Minibinder design against an HTH merR-type domain-containing protein

The target is an HTH merR-type domain-containing protein from Lactobacillaceae.

Target sequence: MTNINPFSILKNVALGSTQVAHAAGVTSRQLRYWETQGYIKSLPEMVSNTRQYNLATVIKVMAIKQGLDSGLSLSGAVEAAKNIRDQSNYIGRFISETYQGYQQNNDGTVTLDFGSVKDHPEEKVTGVIGNKDSYFKITK

Starting binder: MSLLQLYYREVIEKLSKEEQEEVLFYLISYAVVLTIEAKKTGLEEAFKKFIEELIEVIEELSERIEQ

Predicted starting complex, target first:
């Protein structure tokens, strides 16, 4: 095993759907409907009538509920929740795999080390948090 | 008790330190993206409670990992 995704959420560690419904302020019938529609997914290894949800699904339930409470349609809330989750996974994975550290500069700016350009070890990808903006540059 | 606090107590607290660190990074990444999207869509007030619940668990988990 060589490339472990640092955002592999533990799929076997979960809460029961009744606990999730109660804590989220939704009904078990709503959760079942959302599952039937493919909006959320329970763990596939259930041997009982009690559905189990991992962390990613618990957060999606919260996001859907919050979207509904803010006035979105169910489909709109689901799409928003999906977009946030997807971005979080991609950005989190990318940062965890590329970010090496930072340095505070005397002028109050910050330099971020993102490592070398793929196949070009002499070219470093540097982030800069400046006084007015933030940007990337290539340095040697 | 919020749903995320329930999950923290029932599940996250029982994980290994390495697993807790993975959860922490996931929650931080999610909170950052949620905040950005709330600002872009003008829904800061609507998502304020959800963001606060995320931050609370992030802080508790960070303190737990440091021990």
């Amino acid at each position: 095993m060589t490339n472990i995704n640092p955002f592999s959420i533990l799929k076997n560690v979960a809460l029961g759907s009744t606990q999730v419904a109660h804590a989220a302020g939704v009904t078990s019938r709503q959760l079942r409907y959302w599952e039937t529609q493919g909006y959320i997914k329970s763990l596939p290894e259930m041997v009982s009538n009690t559905r189990q949800y991992n962390l990613a699904t618990v957060i999606k339930v919260m996001a859907i509920k919050q979207g509904l409470d803010s006035g979105l349609s169910l489909s709109g809330a689901v799409e928003a929740a999906k977009n946030i989750r997807d971005q979080s996974n991609y950005i989190g994975r990318f940062i965890s795999e590329t970010y090496q550290g930072y340095q505070q500069n005397n002028d109050g700016t910050v330099t971020l080390d993102f490592g070398s350009v793929k196949d070009h070890p002499e070219e470093k990808v540097t982030g800069v948090i400046g006084n007015k903006d933030s940007y990337f540059k290539i340095t040697k | 008790m919020s749903l995320l606090q329930l999950y923290y107590r029932e599940v996250i607290e029982k994980l290994s330190k390495e697993e807790q660190e993975e959860v922490l990074f996931y929650l931080i990444s999610y909170a950052v993206v949620l905040t950005i999207e709330a600002k872009k869509t003008g829904l800061e007030e609507a998502f304020k409670k959800f963001i606060e619940e995320l931050i609370e668990v992030i802080e508790e988990l960070s303190e737990r990992i440091e021990q």

All structures and binding outcomes here are computed predictions, and none has been measured.

Round 1 combines L3A, L4F and E19L. In the binder's first helix, Leu3 rests against the target's Val20, Ala23, Ala24, Val58 and Met62, and Leu4 against Met62. Glu19, in the second helix, has no consistent partner. The variant shows a loss in predicted affinity. Ala3 reaches only Ala23 and Met62, while Phe4 adds target Ile59 and Leu19 finds target Ile9. Those additions may not make up for vacating the hydrophobic patch that Leu3 covers.

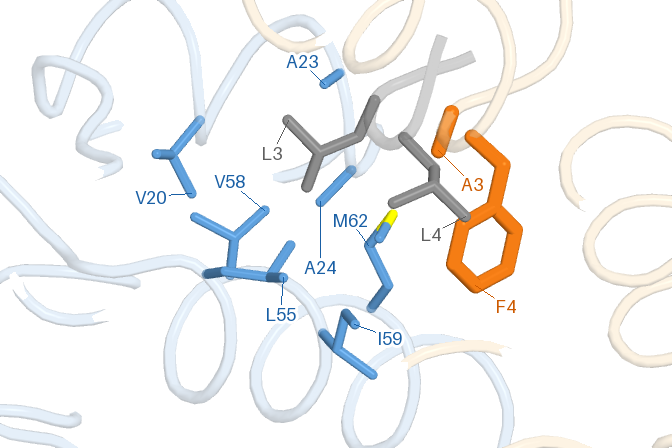
L3A and L4F near target Val20, Ala23, Ala24, Val58, Ile59 and Met62, with old side chains gray, new ones orange and target residues blue. Dashes in these pictures mark polar contacts in a single prediction; the text counts only contacts that most of the models share.

Round 2 tries M1E and A46P. The binder's Met1 grazes target Ala23, and Ala46, in the loop before the third helix, makes a backbone hydrogen bond to target Gln66. At first pass, the pair seems to help predicted binding, and it becomes the working design. Glu1 still only grazes Ala23, while Pro46 keeps the bond and adds contact with target Ser70. Proline may stiffen the loop usefully, though neither mutation is tested alone.

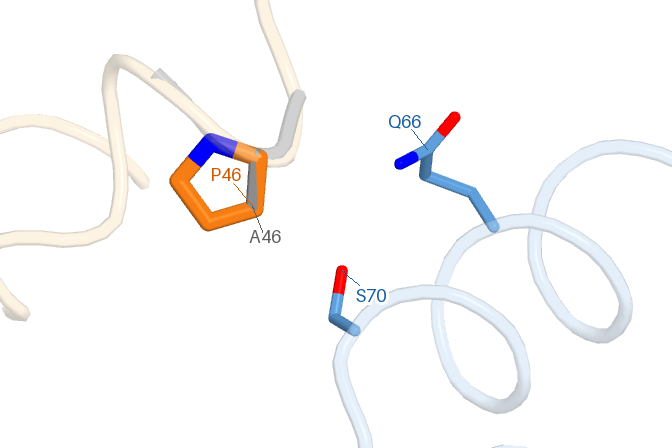
A46P beside target Gln66 and Ser70.

Round 3 makes V11F and E53F. The binder's Val11 sits against target loop residues Val13 and Leu15, and Glu53, in the third helix, skims target Met62. The predicted binding verdict is much worsened. No reliable bound arrangement emerges, so there are no new contacts to read. One possibility is that an aromatic ring is too bulky beside the target loop.

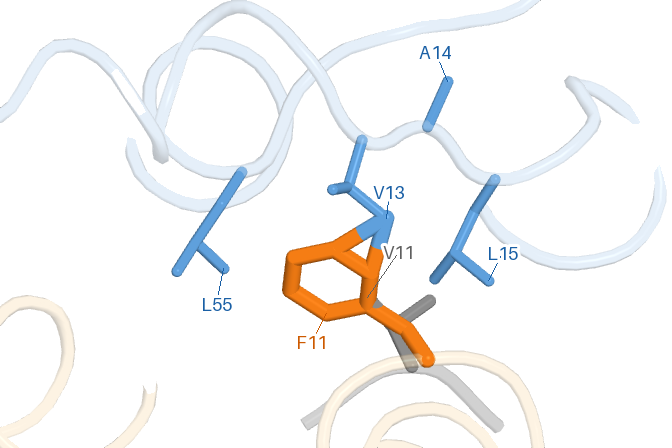
V11F with target Val13, Ala14, Leu15 and Leu55.

Round 4 brings L3V, L4E and F25I. The binder's Leu3 and Leu4 cover the patch around target Met62, and Phe25, in the second helix, meets target Phe7, Gly92 and Ser96. The variant's modelled grip is far looser than before. Val3 loses Val20 and Val58, Glu4 has no stable partner, and Ile25 loses Gly92. Binder Tyr7 also drops its hydrogen bond to the target's Val13 backbone. A shorter side chain and a new charge plausibly unseat the first helix.

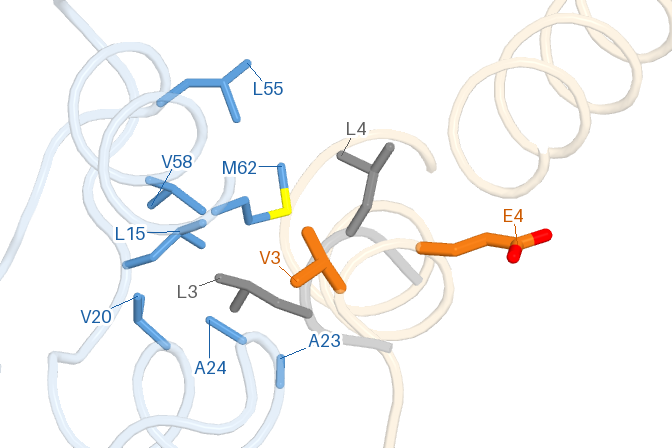
L3V and L4E near target Val20, Ala23, Ala24, Val58 and Met62.

Round 5 combines V23Y, Y26L and F47M. The binder's Val23 contacts target Leu10 and Leu55, Tyr26 contacts those two plus Phe7 and Ile59, and Phe47 lies against Gln66. Should these be adopted, the target is expected to be held far more weakly. The complex cannot be placed with confidence. Removing two interface rings while crowding position 23 could be responsible, but the effects cannot be separated.

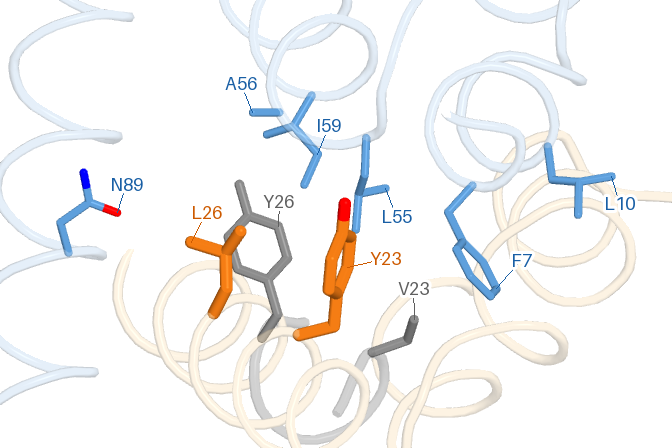
Y26L and V23Y among target Phe7, Leu10, Leu55 and Ile59.

Round 6 tests S29L and E37S in the binder's second helix. Ser29 brushes target Ser88 and Gly92, while Glu37 contacts target Ile84 and hydrogen-bonds to Gln87. With these mutations, predicted binding comes out weaker than for the working design. Leu29 makes only glancing contacts, and Ser37 loses the bond and hardly reaches Ile84. Serine is probably too short to replace either interaction.

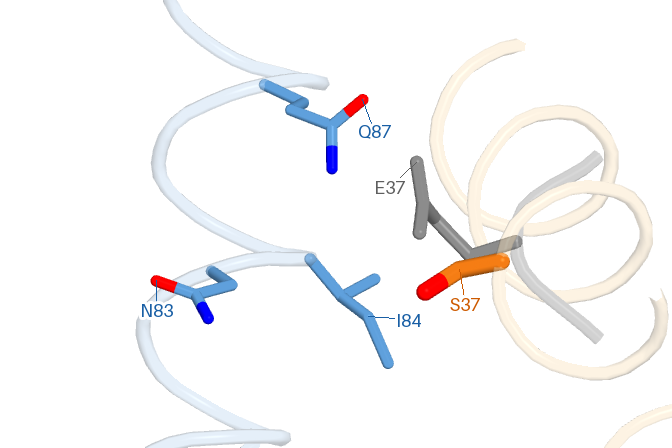
E37S facing target Asn83, Ile84 and Gln87.

Round 7 pairs S29N with L34A. The binder's Ser29 again starts with little contact, and Leu34 leans on target Ile84. This variant brings a gain in predicted affinity and is carried forward. Asn29 hydrogen-bonds to the target's Ser88 backbone, which leucine could not do through its side chain, and Ala34 still meets Ile84. Binder Pro46 shifts its backbone bond from target Gln66 to Ser70, and Phe47 gains target Ala63. Both the new bond and a closer fit around the smaller alanine may contribute.

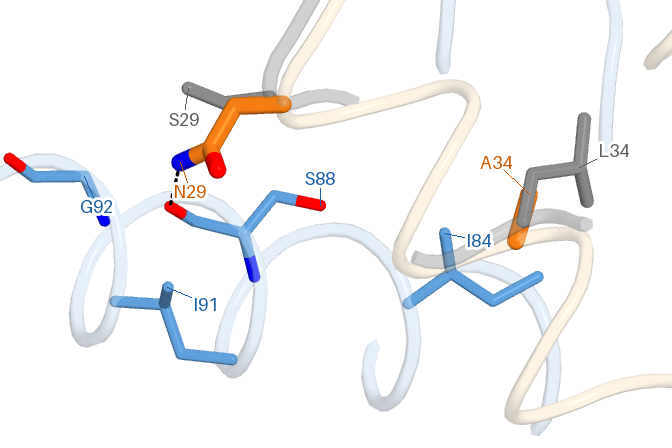
S29N and L34A along target Ile84, Ser88, Ile91 and Gly92.

Round 8 makes V11L and E37K. The binder's Val11 touches target Val13 and Leu15, and Glu37 holds target Ile84 and Gln87. On a quick look, the pair seems to hurt predicted binding badly. Leu11 adds target Ala14, but binder Tyr7 loses target Asn54 and its hydrogen bond to the Leu55 backbone. Lys37 keeps Ile84 without bonding to Gln87. As with phenylalanine, extra bulk at 11 may disturb the fit against the loop, though the charge reversal could also matter.

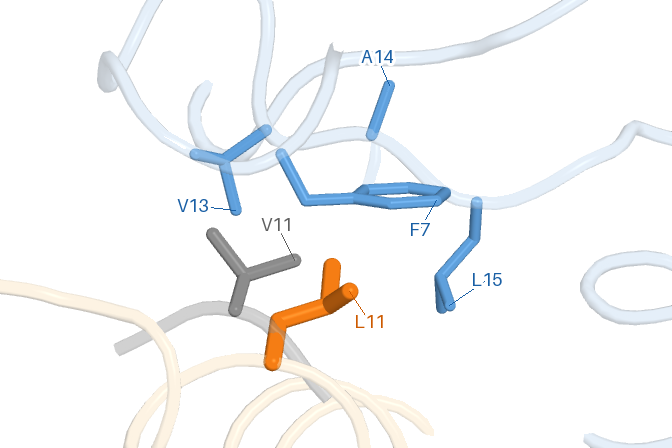
V11L next to target Val13, Ala14 and Leu15.

Round 9 tries E37Y and E53N. The binder's Glu37 has its Ile84 contact and Gln87 bond, while Glu53 only skims target Met62 and Gln66. The verdict on predicted binding is steady, and the working design is unchanged. Tyr37 gives up the bond but spreads over target Ala80, Asn83 and Ile84, and Asn53 settles against Met62. Broader packing may compensate for the bond, something neither serine nor lysine offers.

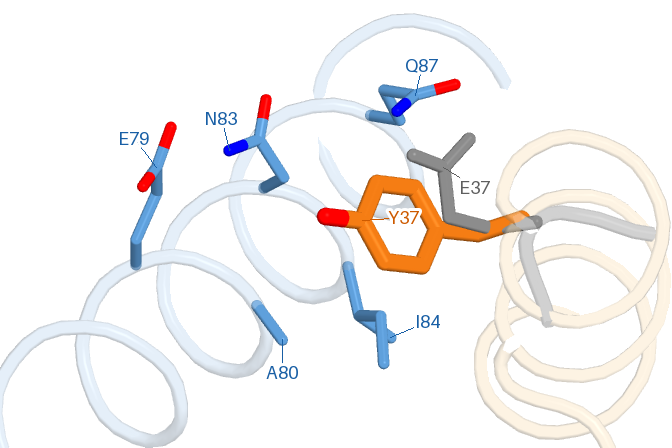
E37Y near target Ala80, Asn83, Ile84 and Gln87.

Round 10 combines V11T, A38T and E53N. The binder's Val11 contacts target Val13 and Leu15, Ala38 has no regular partner, and Glu53 lies at the edge of target Met62 and Gln66. The variant's computed grip is tighter than before, and all three mutations join the working design. Thr11 touches only Val13, Thr38 grazes target Ile84, and Asn53 rests on Met62. Threonine keeps valine's size while offering a hydroxyl near the loop, but these modest contact changes do not show where the gain comes from.

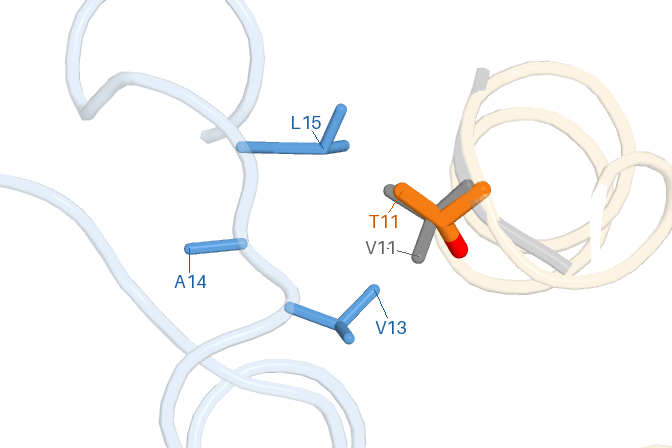
V11T beside target Val13, Ala14 and Leu15.

Round 11 tests E22T and E45K. The binder's Glu22 brushes target Ile9, and Glu45, in the loop, brushes target Ser70. If these are adopted, the target is predicted to be held about equally tightly, so they are left out. Thr22 makes firmer contact with Ile9, and Lys45 stays marginal. Both positions appear peripheral enough for charge to matter little.

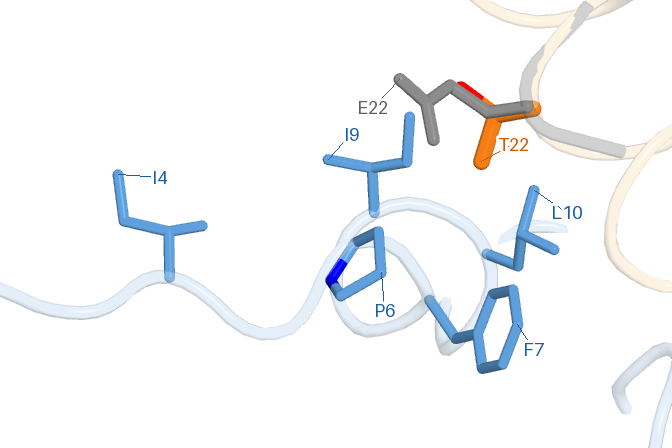
E22T near target Phe7, Ile9 and Leu10.

Round 12 pairs L4F with Y26L. The binder's Leu4 contacts target Met62, and Tyr26 now spans target Phe7 and Leu55. With this pair, modelled binding comes out far weaker than for the working design. Phe4 finds no lasting contact, Leu26 trades Leu55 for Leu10, and binder Leu54 loses target Ile59. Leucine may lack the reach of the tyrosine ring, but both mutations have appeared in earlier losses and neither is isolated.

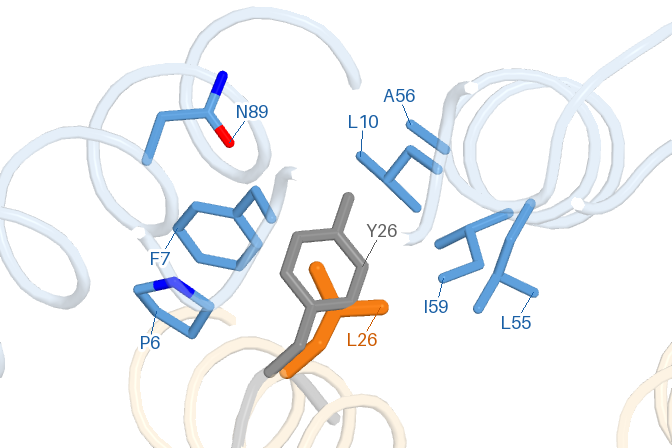
Y26L among target Phe7, Leu10, Leu55 and Ile59.

Round 13 makes E1F and Y7F. The binder's Glu1 grazes target Ala23. Tyr7 nestles among target Val13, Ala14, Leu15, Asn54, Leu55 and Val58, and hydrogen-bonds to the backbones of Val13 and Leu55. The variant is at rough parity in predicted affinity and is not kept. Phe1 has no consistent partner, while Phe7 loses both bonds but retains all the packing. This suggests that the ring matters more than its hydroxyl.

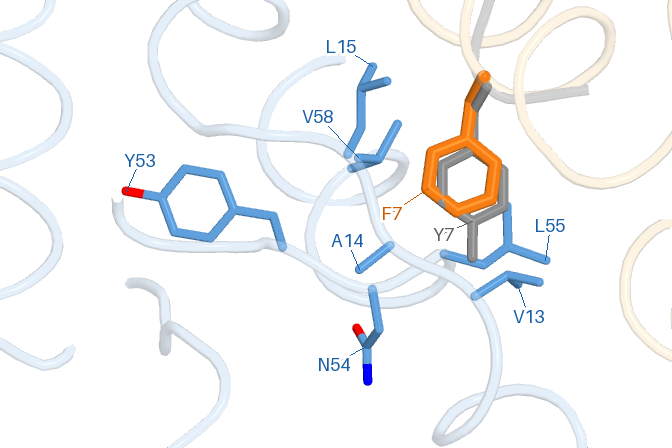
Y7F surrounded by target Val13, Ala14, Leu15, Asn54, Leu55 and Val58.

Round 14 tries L4E and F47S. The binder's Leu4 rests on target Met62, and Phe47 now sits among target Ala63, Gly67, Leu72 and Ala80. An initial look suggests that the pair severely hurts predicted binding. No dependable complex is obtained, as in the earlier round that replaced Phe47. Serine would leave a nonpolar hollow empty, and glutamate would put a charge against methionine, so either could contribute.

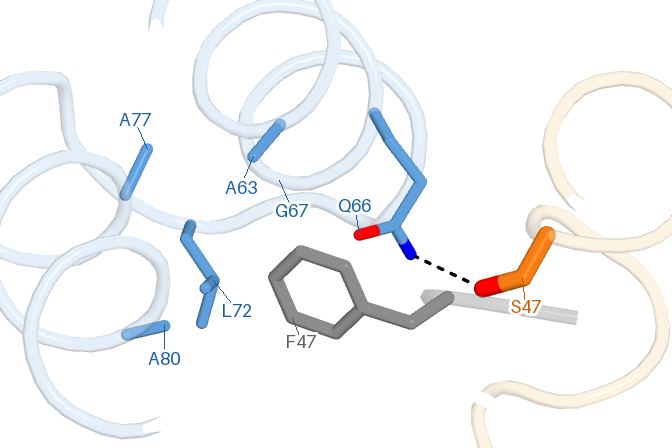
F47S near target Ala63, Gly67, Leu72 and Ala80.

Round 15 combines L3Y and F50G. The binder's Leu3 covers target Val20, Ala23, Ala24, Val58 and Val61. Phe50, in the third helix, lies across target Ile59, Met62, Ala63 and Gln66, with a backbone hydrogen bond to Gln66. Predicted binding is judged greatly worsened. Tyr3 keeps only Ala23, and Gly50 scarcely reaches Gln66. Tyrosine is probably too large for the leucine site, while glycine removes a broad contact and may destabilize the helix.

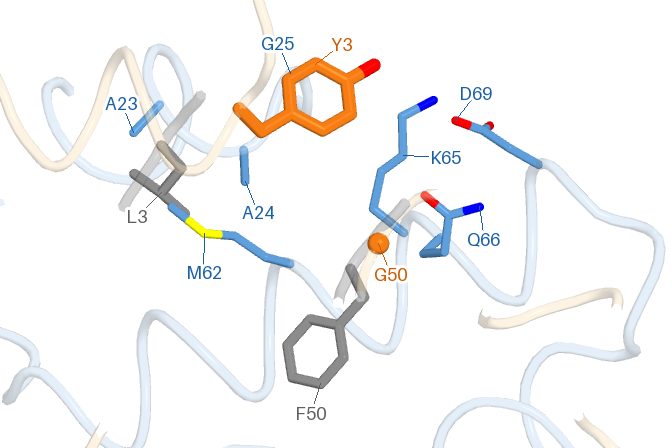
L3Y and F50G near target Ala23, Ala24, Met62 and Gln66.

Round 16 tests L3M and F25M. The binder's Leu3 occupies the same patch, and Phe25 now contacts just target Gly92. This variant's expected grip is looser than before. Met3 keeps all of leucine's partners and adds target Met62, while Met25 only brushes target Phe7. The contacts do not explain the loss well, although methionine's flexibility may make it costlier to fix in place.

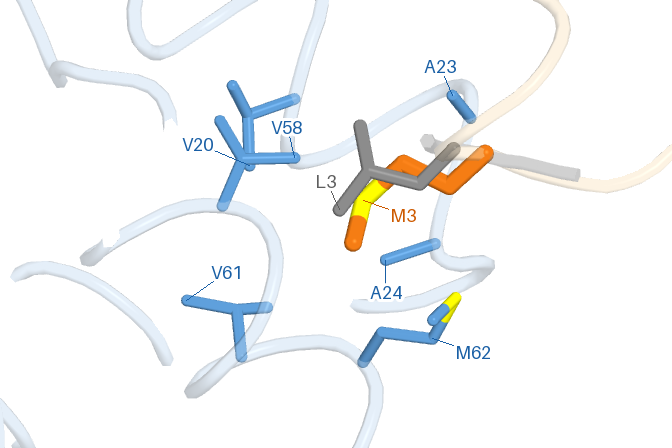
L3M against target Val20, Ala23, Ala24, Val58, Val61 and Met62.

Round 17 makes F25W and N53M. The binder's Phe25 lies on target Gly92, and Asn53 on target Met62. Were these adopted, the target would be held about as tightly in the prediction, and the working design stands. Trp25 only skims Gly92 and Ile95. Met53 adds target Gln66 as binder Lys49 loses it, which may amount to an even exchange.

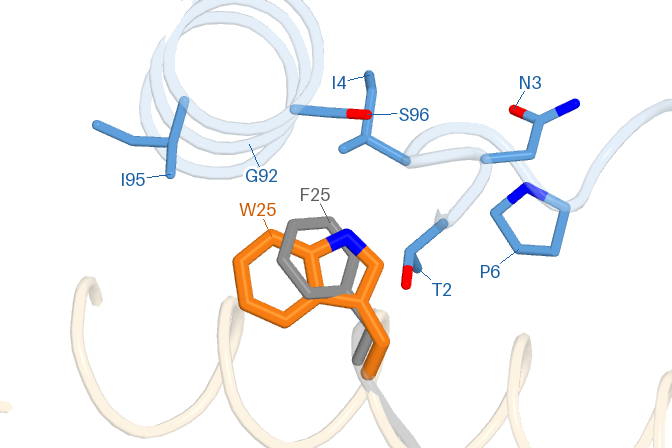
F25W near target Gly92, Ile95 and Ser96.

Round 18 pairs F25T with L43M. The binder's Phe25 contacts target Gly92, and Leu43, in the loop, grazes target Leu72 and Ala80. With these, predicted binding comes out about equal to the working design, so neither is kept. Thr25 meets target Phe7, and Met43 rests on Leu72. Since both tryptophan and threonine are tolerated at 25, the losses in rounds 4 and 16 may owe more to the accompanying first-helix mutations.

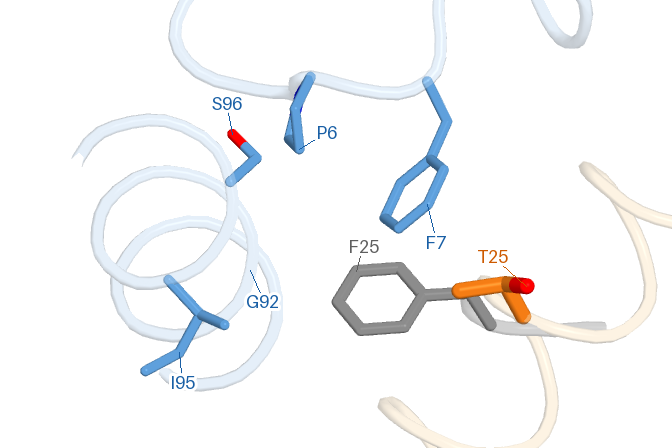
F25T near target Phe7, Gly92 and Ser96.

The best design is the one from round 10, carrying M1E, V11T, S29N, L34A, A38T, A46P and E53N. It is predicted to bind far better than the starting binder, with a confidently modelled interface.

Final binder: ESLLQLYYRETIEKLSKEEQEEVLFYLINYAVVATIETKKTGLEEPFKKFIENLIEVIEELSERIEQ

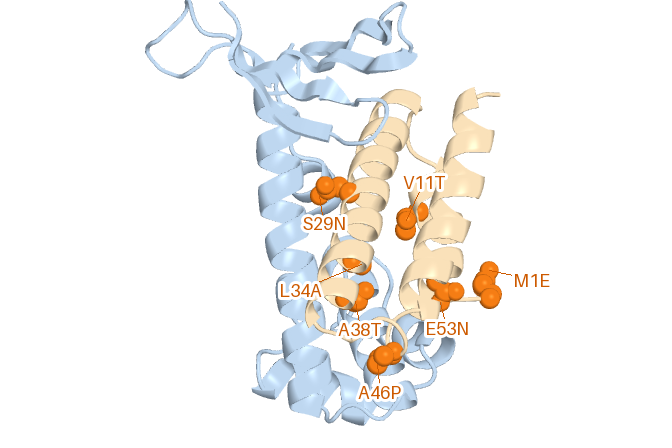
The whole final complex, with the target pale blue, the binder pale orange and side chains that differ from the start as orange spheres.

The predictions favor a hydrophobic core made from all three binder helices, though every round changes several residues and so single-position preferences remain inferences. In the first helix, they favor leucine at 3 for the target's Val20, Ala23, Ala24, Val58 and Val61, leucine at 4 for Met62, and an aromatic ring at 7 between the Val13 loop and Leu55. Position 11 does best with a small branched residue such as threonine.

In the second helix, the favored design keeps Tyr26 against target Phe7 and Leu55, and the unvaried Tyr30 against target Ile59, Ile84, Arg85 and Ser88. It uses Asn29 to bond to the Ser88 backbone and a small Ala34 beside Ile84. Position 37 suits glutamate, which bonds to target Gln87, or tyrosine, which packs more broadly. Further along the binder, the predictions favor Pro46 at target Ser70, Phe47 in the hollow by Ala63 and Leu72, and Phe50 across Ile59, Met62 and Ala63.

They argue against replacing the binder's Leu3 or Leu4, enlarging position 11, removing the rings at 26, 47 or 50, and putting serine or lysine at 37. Binder positions 1, 22, 25, 43 and 45 appear more forgiving, and 53 accepts asparagine or methionine.